# Minibinder edits at a helix-and-loop surface of a diguanylate cyclase

The binder covered a surface of the target, a diguanylate cyclase, where histidine-bearing helices met loops carrying exposed hydrophobic residues, with several arginines nearby. The starting design was a 79-residue minibinder. All structures and binding outcomes described here came from computational prediction, and none was measured.

Target sequence: MLQHYRMFAAYNAWANAFVYEEAAELSDDERKRDLGAFFRSVHATLNHVLYADRIWMTRFAGADTGPVKLDTILHDDFAALRDDREREDLRIIAFVDGMDAVRLEGTFSYTRGTPPKDYTDRYQTTLAHFFNHQTHHRGQVHAMLTMLGRPSPAIDLLYFLRSEDGRRFA

Starting design: HRRLVSEREGRSFVQELGFEAEMDDPEFEEEFLEVFMRATKSDKPLDLARNFLRKKIPPEYVETFVGFVENYVDHVVLQ

Co-folded model of the target and the binder:
């Protein structure tokens, strides 16, 4: 299980690098164009994924997130968004690298919702959700890139596992 | 052109919105679904949604939820 989450942390950073590289080739107007996705645009979807990751990382650290707002835009500027995504991916890798099997088998507590309520959740199932949520929205972005006329990047997990960066997890 | 929305499609939207907003309340979900289904058939869908939401969630989040309803109506219902 622990090596499994270390694999997903590395995969997440690898996949984001490709997605953001293609997103960088779009104009700002294209990134922000409403394509009818759940979060409307490429830019808003990328912000949502980063925001959700930030929220969970804050909870894992035992800190209070404050109120959570579904449609938060962390960065209007794409370069700032990309830079923050890269830093968060490194933080996620470091977090999972610092886990051990005993902690992974345990729980953590946090407050969420409106009105706020206390929750105690398992690390295993929450980390499964955490990485699955990233993949879910990356799939939305992958589709939107094609709609905007870009070659969608090959970001299947199996493709990562066969790459130089992912081979150690195969 | 107005596309009819099935109960299953409406439930999927309402569940996804509730999940992403961290509002896991089955009673809220069922009440919102009823209102949402009426909204997809209405000439004033956002007014229906807004009136319900003002009674159920803090005022500072009402327009966020209304915005997701608007997105759905504009791109799924009124394509």
């Amino acid at each position: 299980m622990l090596q499994h989450y270390r694999m997903f942390a590395a995969y997440n950073a690898w996949a984001n690098a490709f997605v953001y590289e293609e997103a960088a080739e779009l104009s700002d107007d294209e990134r922000k164009r409403d394509l009818g996705a759940f979060f409307r645009s490429v830019h808003a979807t990328l912000n949502h994924v980063l925001y959700a990751d930030r929220i969970w990382m804050t909870r894992f650290a035992g800190a209070d997130t404050g109120p959570v707002k579904l449609d938060t835009i962390l960065h209007d500027d794409f370069a700032a968004l990309r830079d923050d995504r890269e830093r968060e991916d490194l933080r996620i890798i470091a977090f999972v690298d610092g886990m051990d099997a005993v902690r992974l088998e345990g729980t953590f507590s946090y407050t969420r919702g409106t009105p706020p309520k206390d929750y105690t959740d398992r690390y295993q199932t929450t980390l499964a959700h955490f990485f699955n949520h990233q993949t879910h929205h990356r799939g939305q972005v992958h589709a939107m890139l094609t709609m905007l006329g870009r070659p969608s990047p090959a970001i299947d997990l199996l493709y990562f596992l066969r790459s130089e960066d992912g081979r150690r997890f195969a | 052109h107005r596309r009819l929305v099935s109960e299953r499609e409406g439930r999927s939207f309402v569940q996804e919105l509730g999940f992403e907003a961290e509002m896991d309340d089955p009673e809220f979900e069922e009440e919102f679904l009823e209102v949402f289904m009426r909204a997809t058939k209405s000439d004033k869908p956002l007014d229906l949604a807004r009136n319900f939401l003002r009674k159920k969630i803090p005022p500072e989040y009402v327009e966020t939820f209304v915005g997701f309803v608007e997105n759905y109506v504009d791109h799924v219902v009124l394509q």

The binder's helix 1 lay against target F38 and L70 and reached H48, H133 and H137. The following loop met target R59, R112 and T114, while helix 4 ran along target residues 36–40 and 69–71. Each trial was made from the best design so far and compared with it.

## The two contact helices and the loop after helix 1

In trial 1, L17V with H75R appeared to compromise predicted binding. On helix 1, binder L17 had rested against target F38 and L70, but the shorter valine reached only F38. On helix 4, R75 kept the histidine's contact with target G36 and added a salt bridge to D34. Lost hydrophobic contact may have outweighed that bridge, although the edits were not separated.

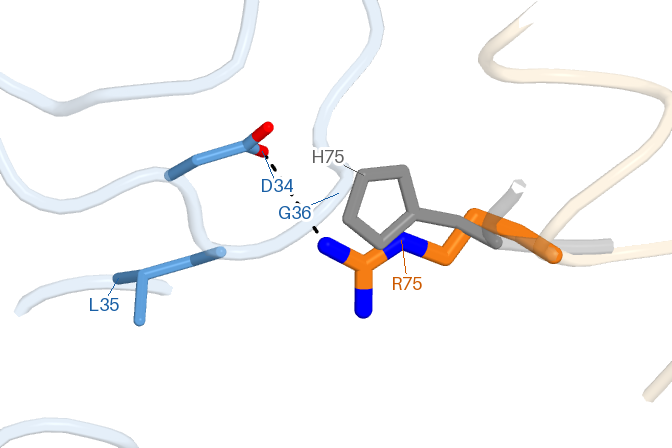
H75R near target D34, L35 and G36, with the old side chain gray, the new one orange and target residues blue. Dashes in these pictures mark polar contacts in a single prediction; the discussion ignores those that don't recur across predictions.

In trial 2, the effect of E16W with P58K on modelled binding was detrimental. Binder W16, in helix 1, touched only target F38, as the glutamate had, so its large ring found no new partner. Binder P58, in a loop, had leaned on target T114, whereas lysine made no lasting contact. Either edit could have been responsible.

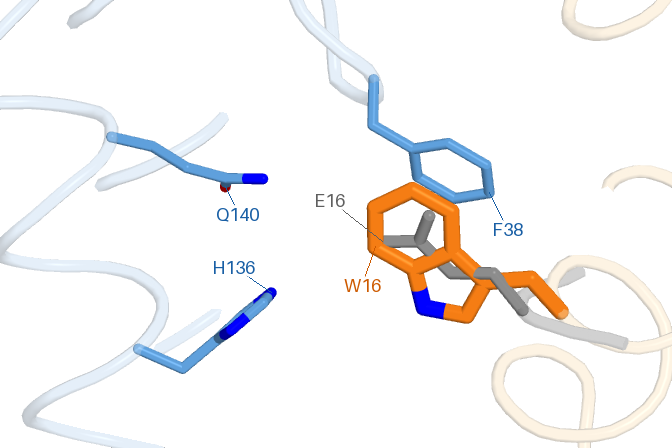
E16W near target F38, H136 and Q140.

In trial 3, N71K with H75N, both in helix 4, yielded a binder predicted to be about equivalent to the starting design. K71 exchanged hydrogen bonds to the backbone of target A37 and F38 for a salt bridge with D34, and brought its positive charge close to target R40. Binder E70 lost its bridge to R40, while N75 bonded to the target G36 backbone. Gains and losses plausibly cancelled.

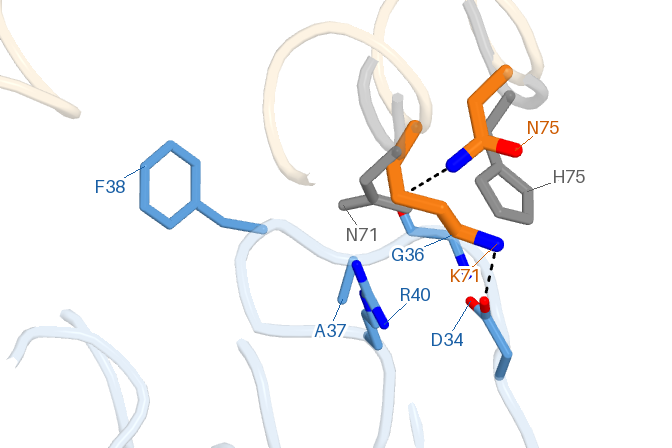
N71K and H75N near target D34, G36, A37, F38 and R40.

In trial 4, the computed effect of E22F on binding was negative. Binder E22, in the loop after helix 1, had formed a salt bridge with target R59 and lain against V68 and R112. Phenylalanine has no charge to offer these arginines, a likely cause, but the variant could not be placed reliably enough to read its contacts.

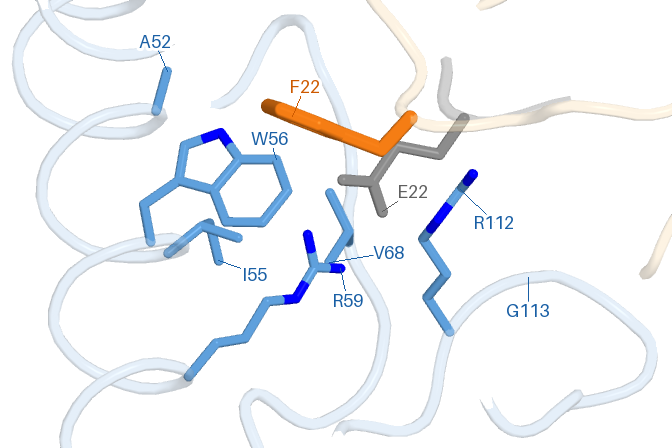
E22F near target W56, R59, V68 and R112.

In trial 5, F68L was predicted to leave a much poorer binder. Binder F68, in helix 4, had nestled among target F38, F39, L70 and D71. The variant's position on the target was uncertain, so it was only an inference that leucine, though hydrophobic, could not replace a flat ring there.

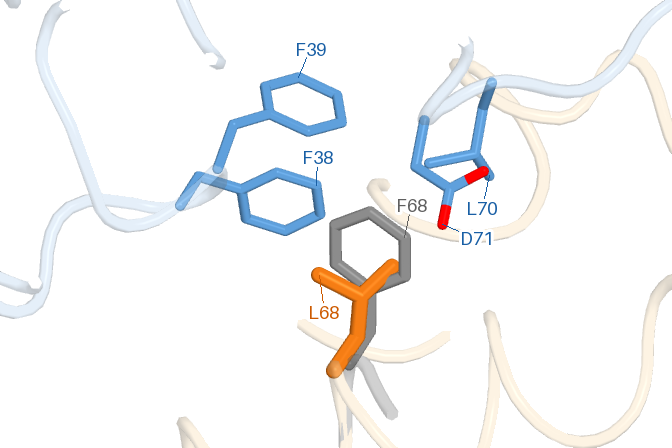
F68L near target F38, F39, L70 and D71.

## Along helix 1

In trial 6, G18L appeared to boost predicted binding greatly, and it was carried forward. Neither residue at this helix 1 position made steady contact with the target, but the neighbors gained: the binder F19 backbone bonded to target R112, binder A21 met target L70, and binder E22 added a salt bridge to R112. Binder F68 lost contact with target D71. Leucine favors a helix far more than flexible glycine does, so it may have steadied this segment.

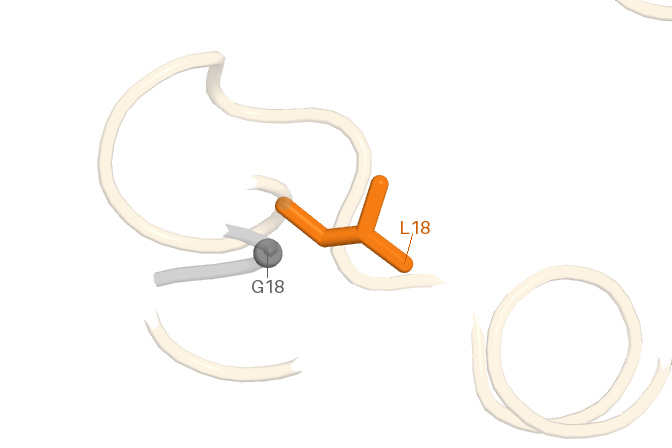
G18L, with no target residue close enough to be drawn.

In trial 7, the effect of F19L on modelled binding was neutral. Binder F19 had touched target H129 and bonded to R112 through its backbone. Leucine kept neither contact, which suggested that the interface depended little on them.

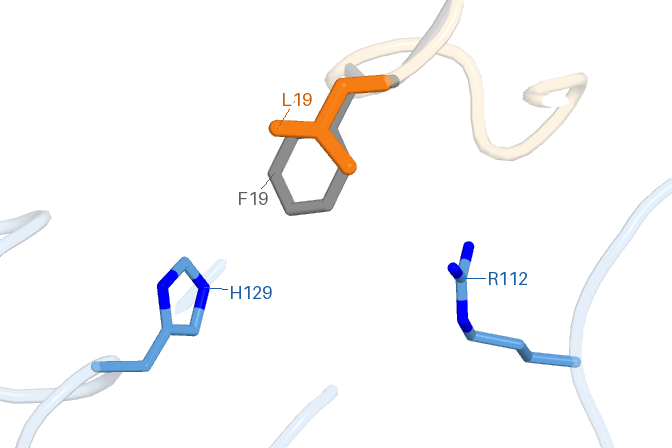
F19L near target R112 and H129.

In trial 8, L17Q with H75M yielded a binder predicted to be far looser. Binder L17 had covered target F38, and binder H75 had touched G36; the variant had no dependable placement. Polar glutamine would be a poor partner for an aromatic ring, but as in trial 1, position 75 changed too, leaving the cause unresolved.

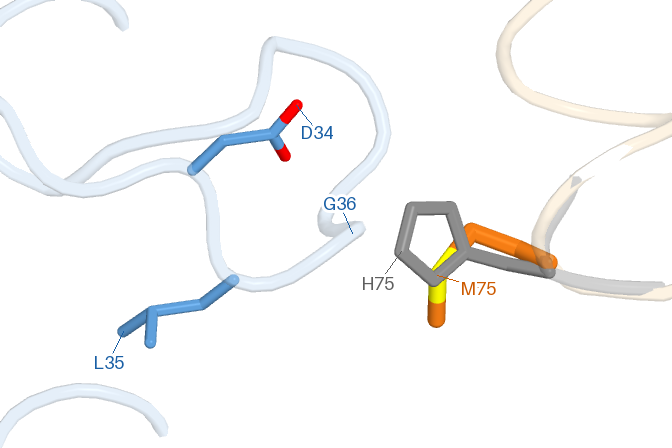
H75M near target D34, L35 and G36, with the variant laid onto the earlier design's pose.

## The arginine-facing loop and the aromatic patch

In trial 9, the computed effect of the loop edits M23I and D24N on binding was strongly negative. Binder M23 had rested on target T114, which the branched isoleucine no longer held. Binder D24 had formed a salt bridge with target R112, whereas neutral asparagine only grazed K117. The binder F19 backbone also released R112. The loop had apparently lost its grip, through either edit or both.

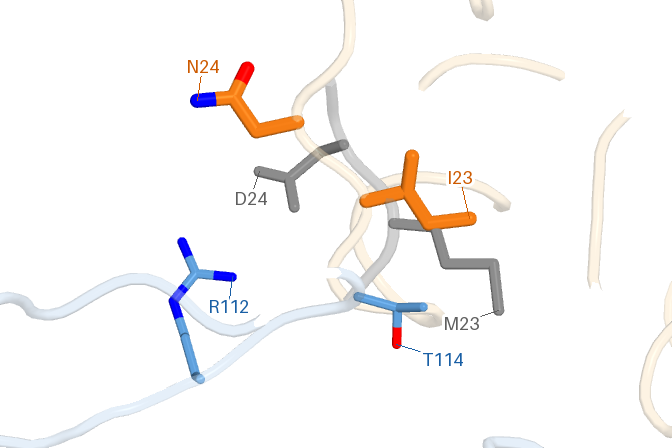
M23I and D24N near target R112 and T114.

In trial 10, E22Q was predicted to leave a much poorer binder than the best design so far. Binder E22 had bridged target R59 and R112, lain against V68 and made a backbone hydrogen bond with T114. Glutamine retained only a hydrogen bond to R59, and binder F19, M23 and D24 lost their links to target R112 and T114. Because glutamine nearly matches glutamate in shape, the negative charge was probably what anchored the loop.

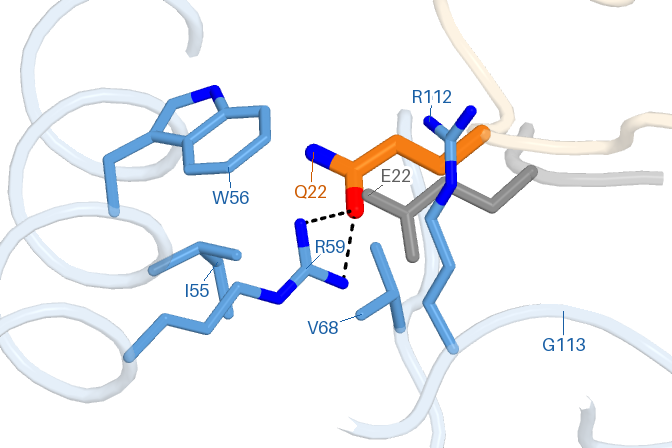
E22Q near target W56, R59, V68 and R112.

In trial 11, F68H appeared to be neutral for predicted binding. Binder H68 preserved the phenylalanine's contacts with target F38, F39 and L70 and added hydrogen bonds to D71 and the F38 backbone. Binder T64, however, lost its bonds to target K69 and D71. Together with F68L, this suggested that a flat ring mattered more than hydrophobicity alone.

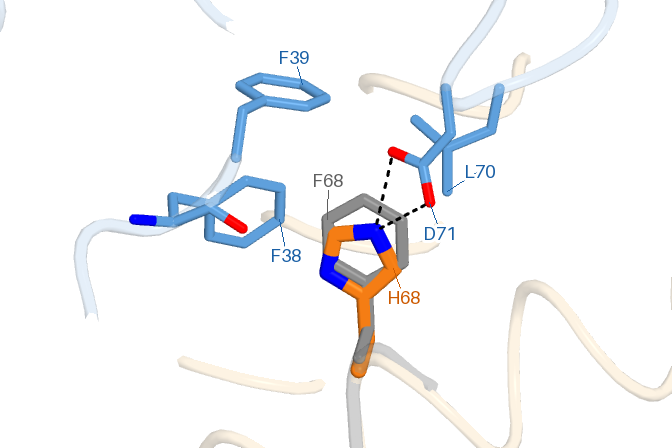
F68H near target F38, F39, L70 and D71.

In trial 12, the effect of M23L with F68V on modelled binding was highly detrimental. Binder L23 still reached target T114, but the small V68 left target F38 and F39 and merely brushed L70. A new salt bridge between binder D25 and target K117 did not compensate. Loss of the ring was the likelier cause, consistent with F68L, though M23L could have contributed.

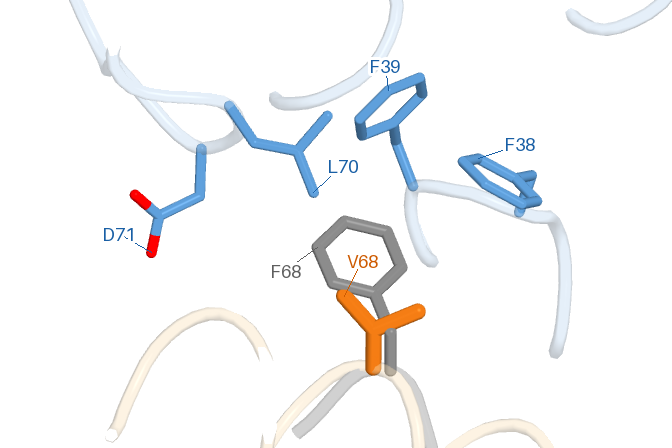
F68V near target F38, F39, L70 and D71.

In trial 13, E22Y yielded a binder predicted to be far looser. Tyrosine lay against target W56, V68 and R112 and bonded to R112 through its backbone, but both of the glutamate's salt bridges disappeared. Binder F19, M23 and D24 again lost their hold on target R112 and T114. Added bulk evidently did not substitute for charge.

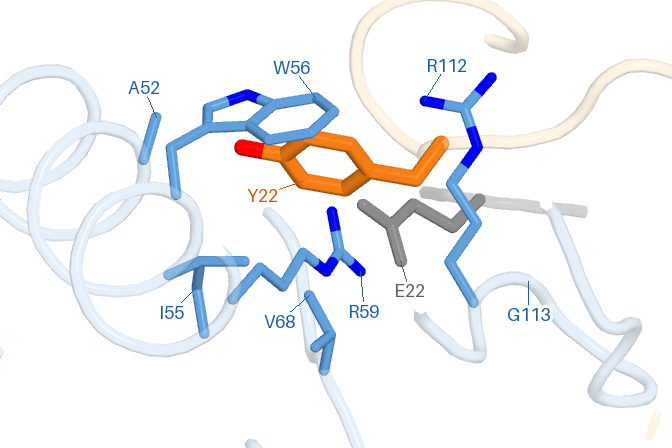
E22Y near target W56, R59, V68 and R112.

## The target's histidines and the periphery

In trial 14, the computed effect of E20K with F65L on binding was positive, and both edits were carried forward. Binder E20, in helix 1, had touched target F39 and bonded to H48, H133 and H137. Lysine gave up H48, kept the rest and laid its long carbon chain against target F38 and L70 as well. Binder position 65, in helix 4, had no steady target contact before or after. Lysine's wider packing could explain the gain, but an indirect effect of L65 was not excluded.

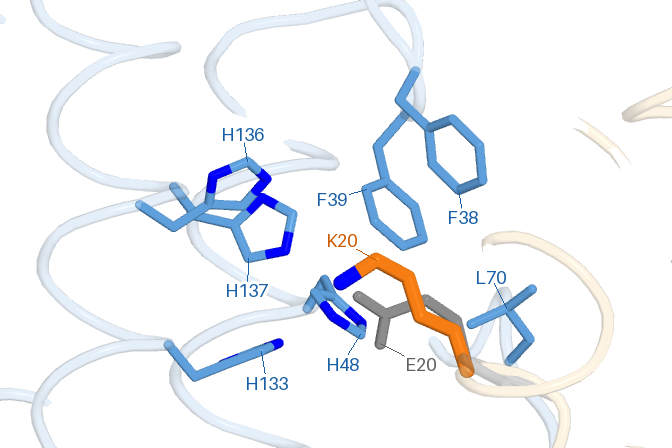
E20K near target F38, F39, L70, H48, H133 and H137.

In trial 15, A49V was predicted to leave binding about unchanged. Neither side chain engaged the target from this position in binder helix 3, and the extra bulk was apparently tolerated.

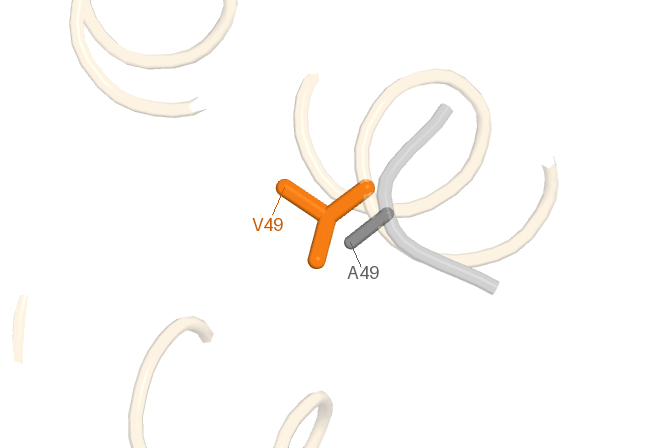
A49V, with no target residue near enough to be shown.

In trial 16, F19L with L78N appeared to be neutral for predicted binding. Binder L19 kept the backbone hydrogen bond to target R112, which needs no particular side chain. Binder position 78, near the chain's end, made no lasting target contact as either residue.

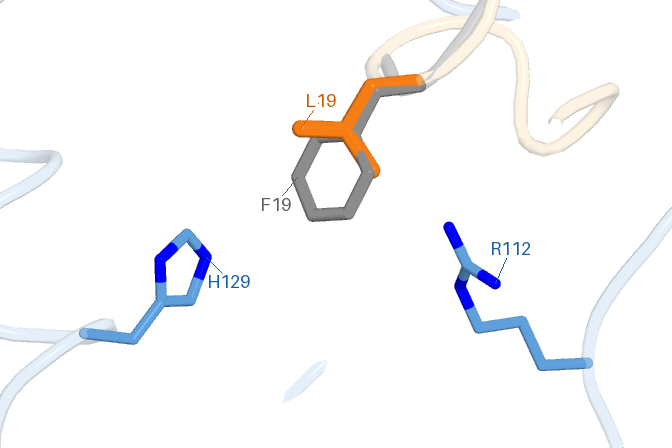
F19L near target R112 and H129.

## The interface as a whole

The best design overall came from trial 14 and carried G18L, E20K and F65L. It was predicted to bind far better than the starting design, and its interface was modelled with confidence.

Final design: HRRLVSEREGRSFVQELLFKAEMDDPEFEEEFLEVFMRATKSDKPLDLARNFLRKKIPPEYVETLVGFVENYVDHVVLQ

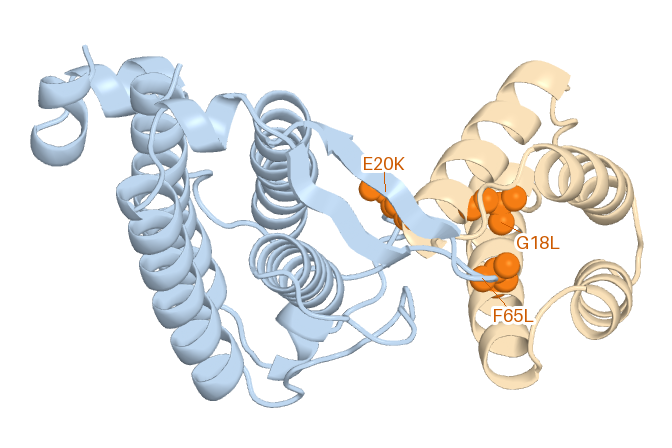
The whole final complex, with the target pale blue, the binder pale orange and the side chains that differ from the start as orange spheres.

The predictions favored a binder with a glutamate at position 22, bridging target R59 and R112, and a flat ring at position 68, phenylalanine or histidine, against target F38, F39 and L70. They also favored helix-forming leucine over glycine at binder position 18, although it made no steady contact itself.

On evidence from paired edits only, they favored lysine at binder position 20, reaching across the hydrophobic patch to target H133 and H137. Similar evidence supported keeping binder L17 against target F38, M23 against T114 and D24 beside R112. Binder positions 19, 49 and 78 tolerated the replacements tried.

The changes to avoid, according to the predictions, were removing the negative charge at binder position 22, even in exchange for a large aromatic residue, and replacing the ring at position 68 with a smaller aliphatic side chain.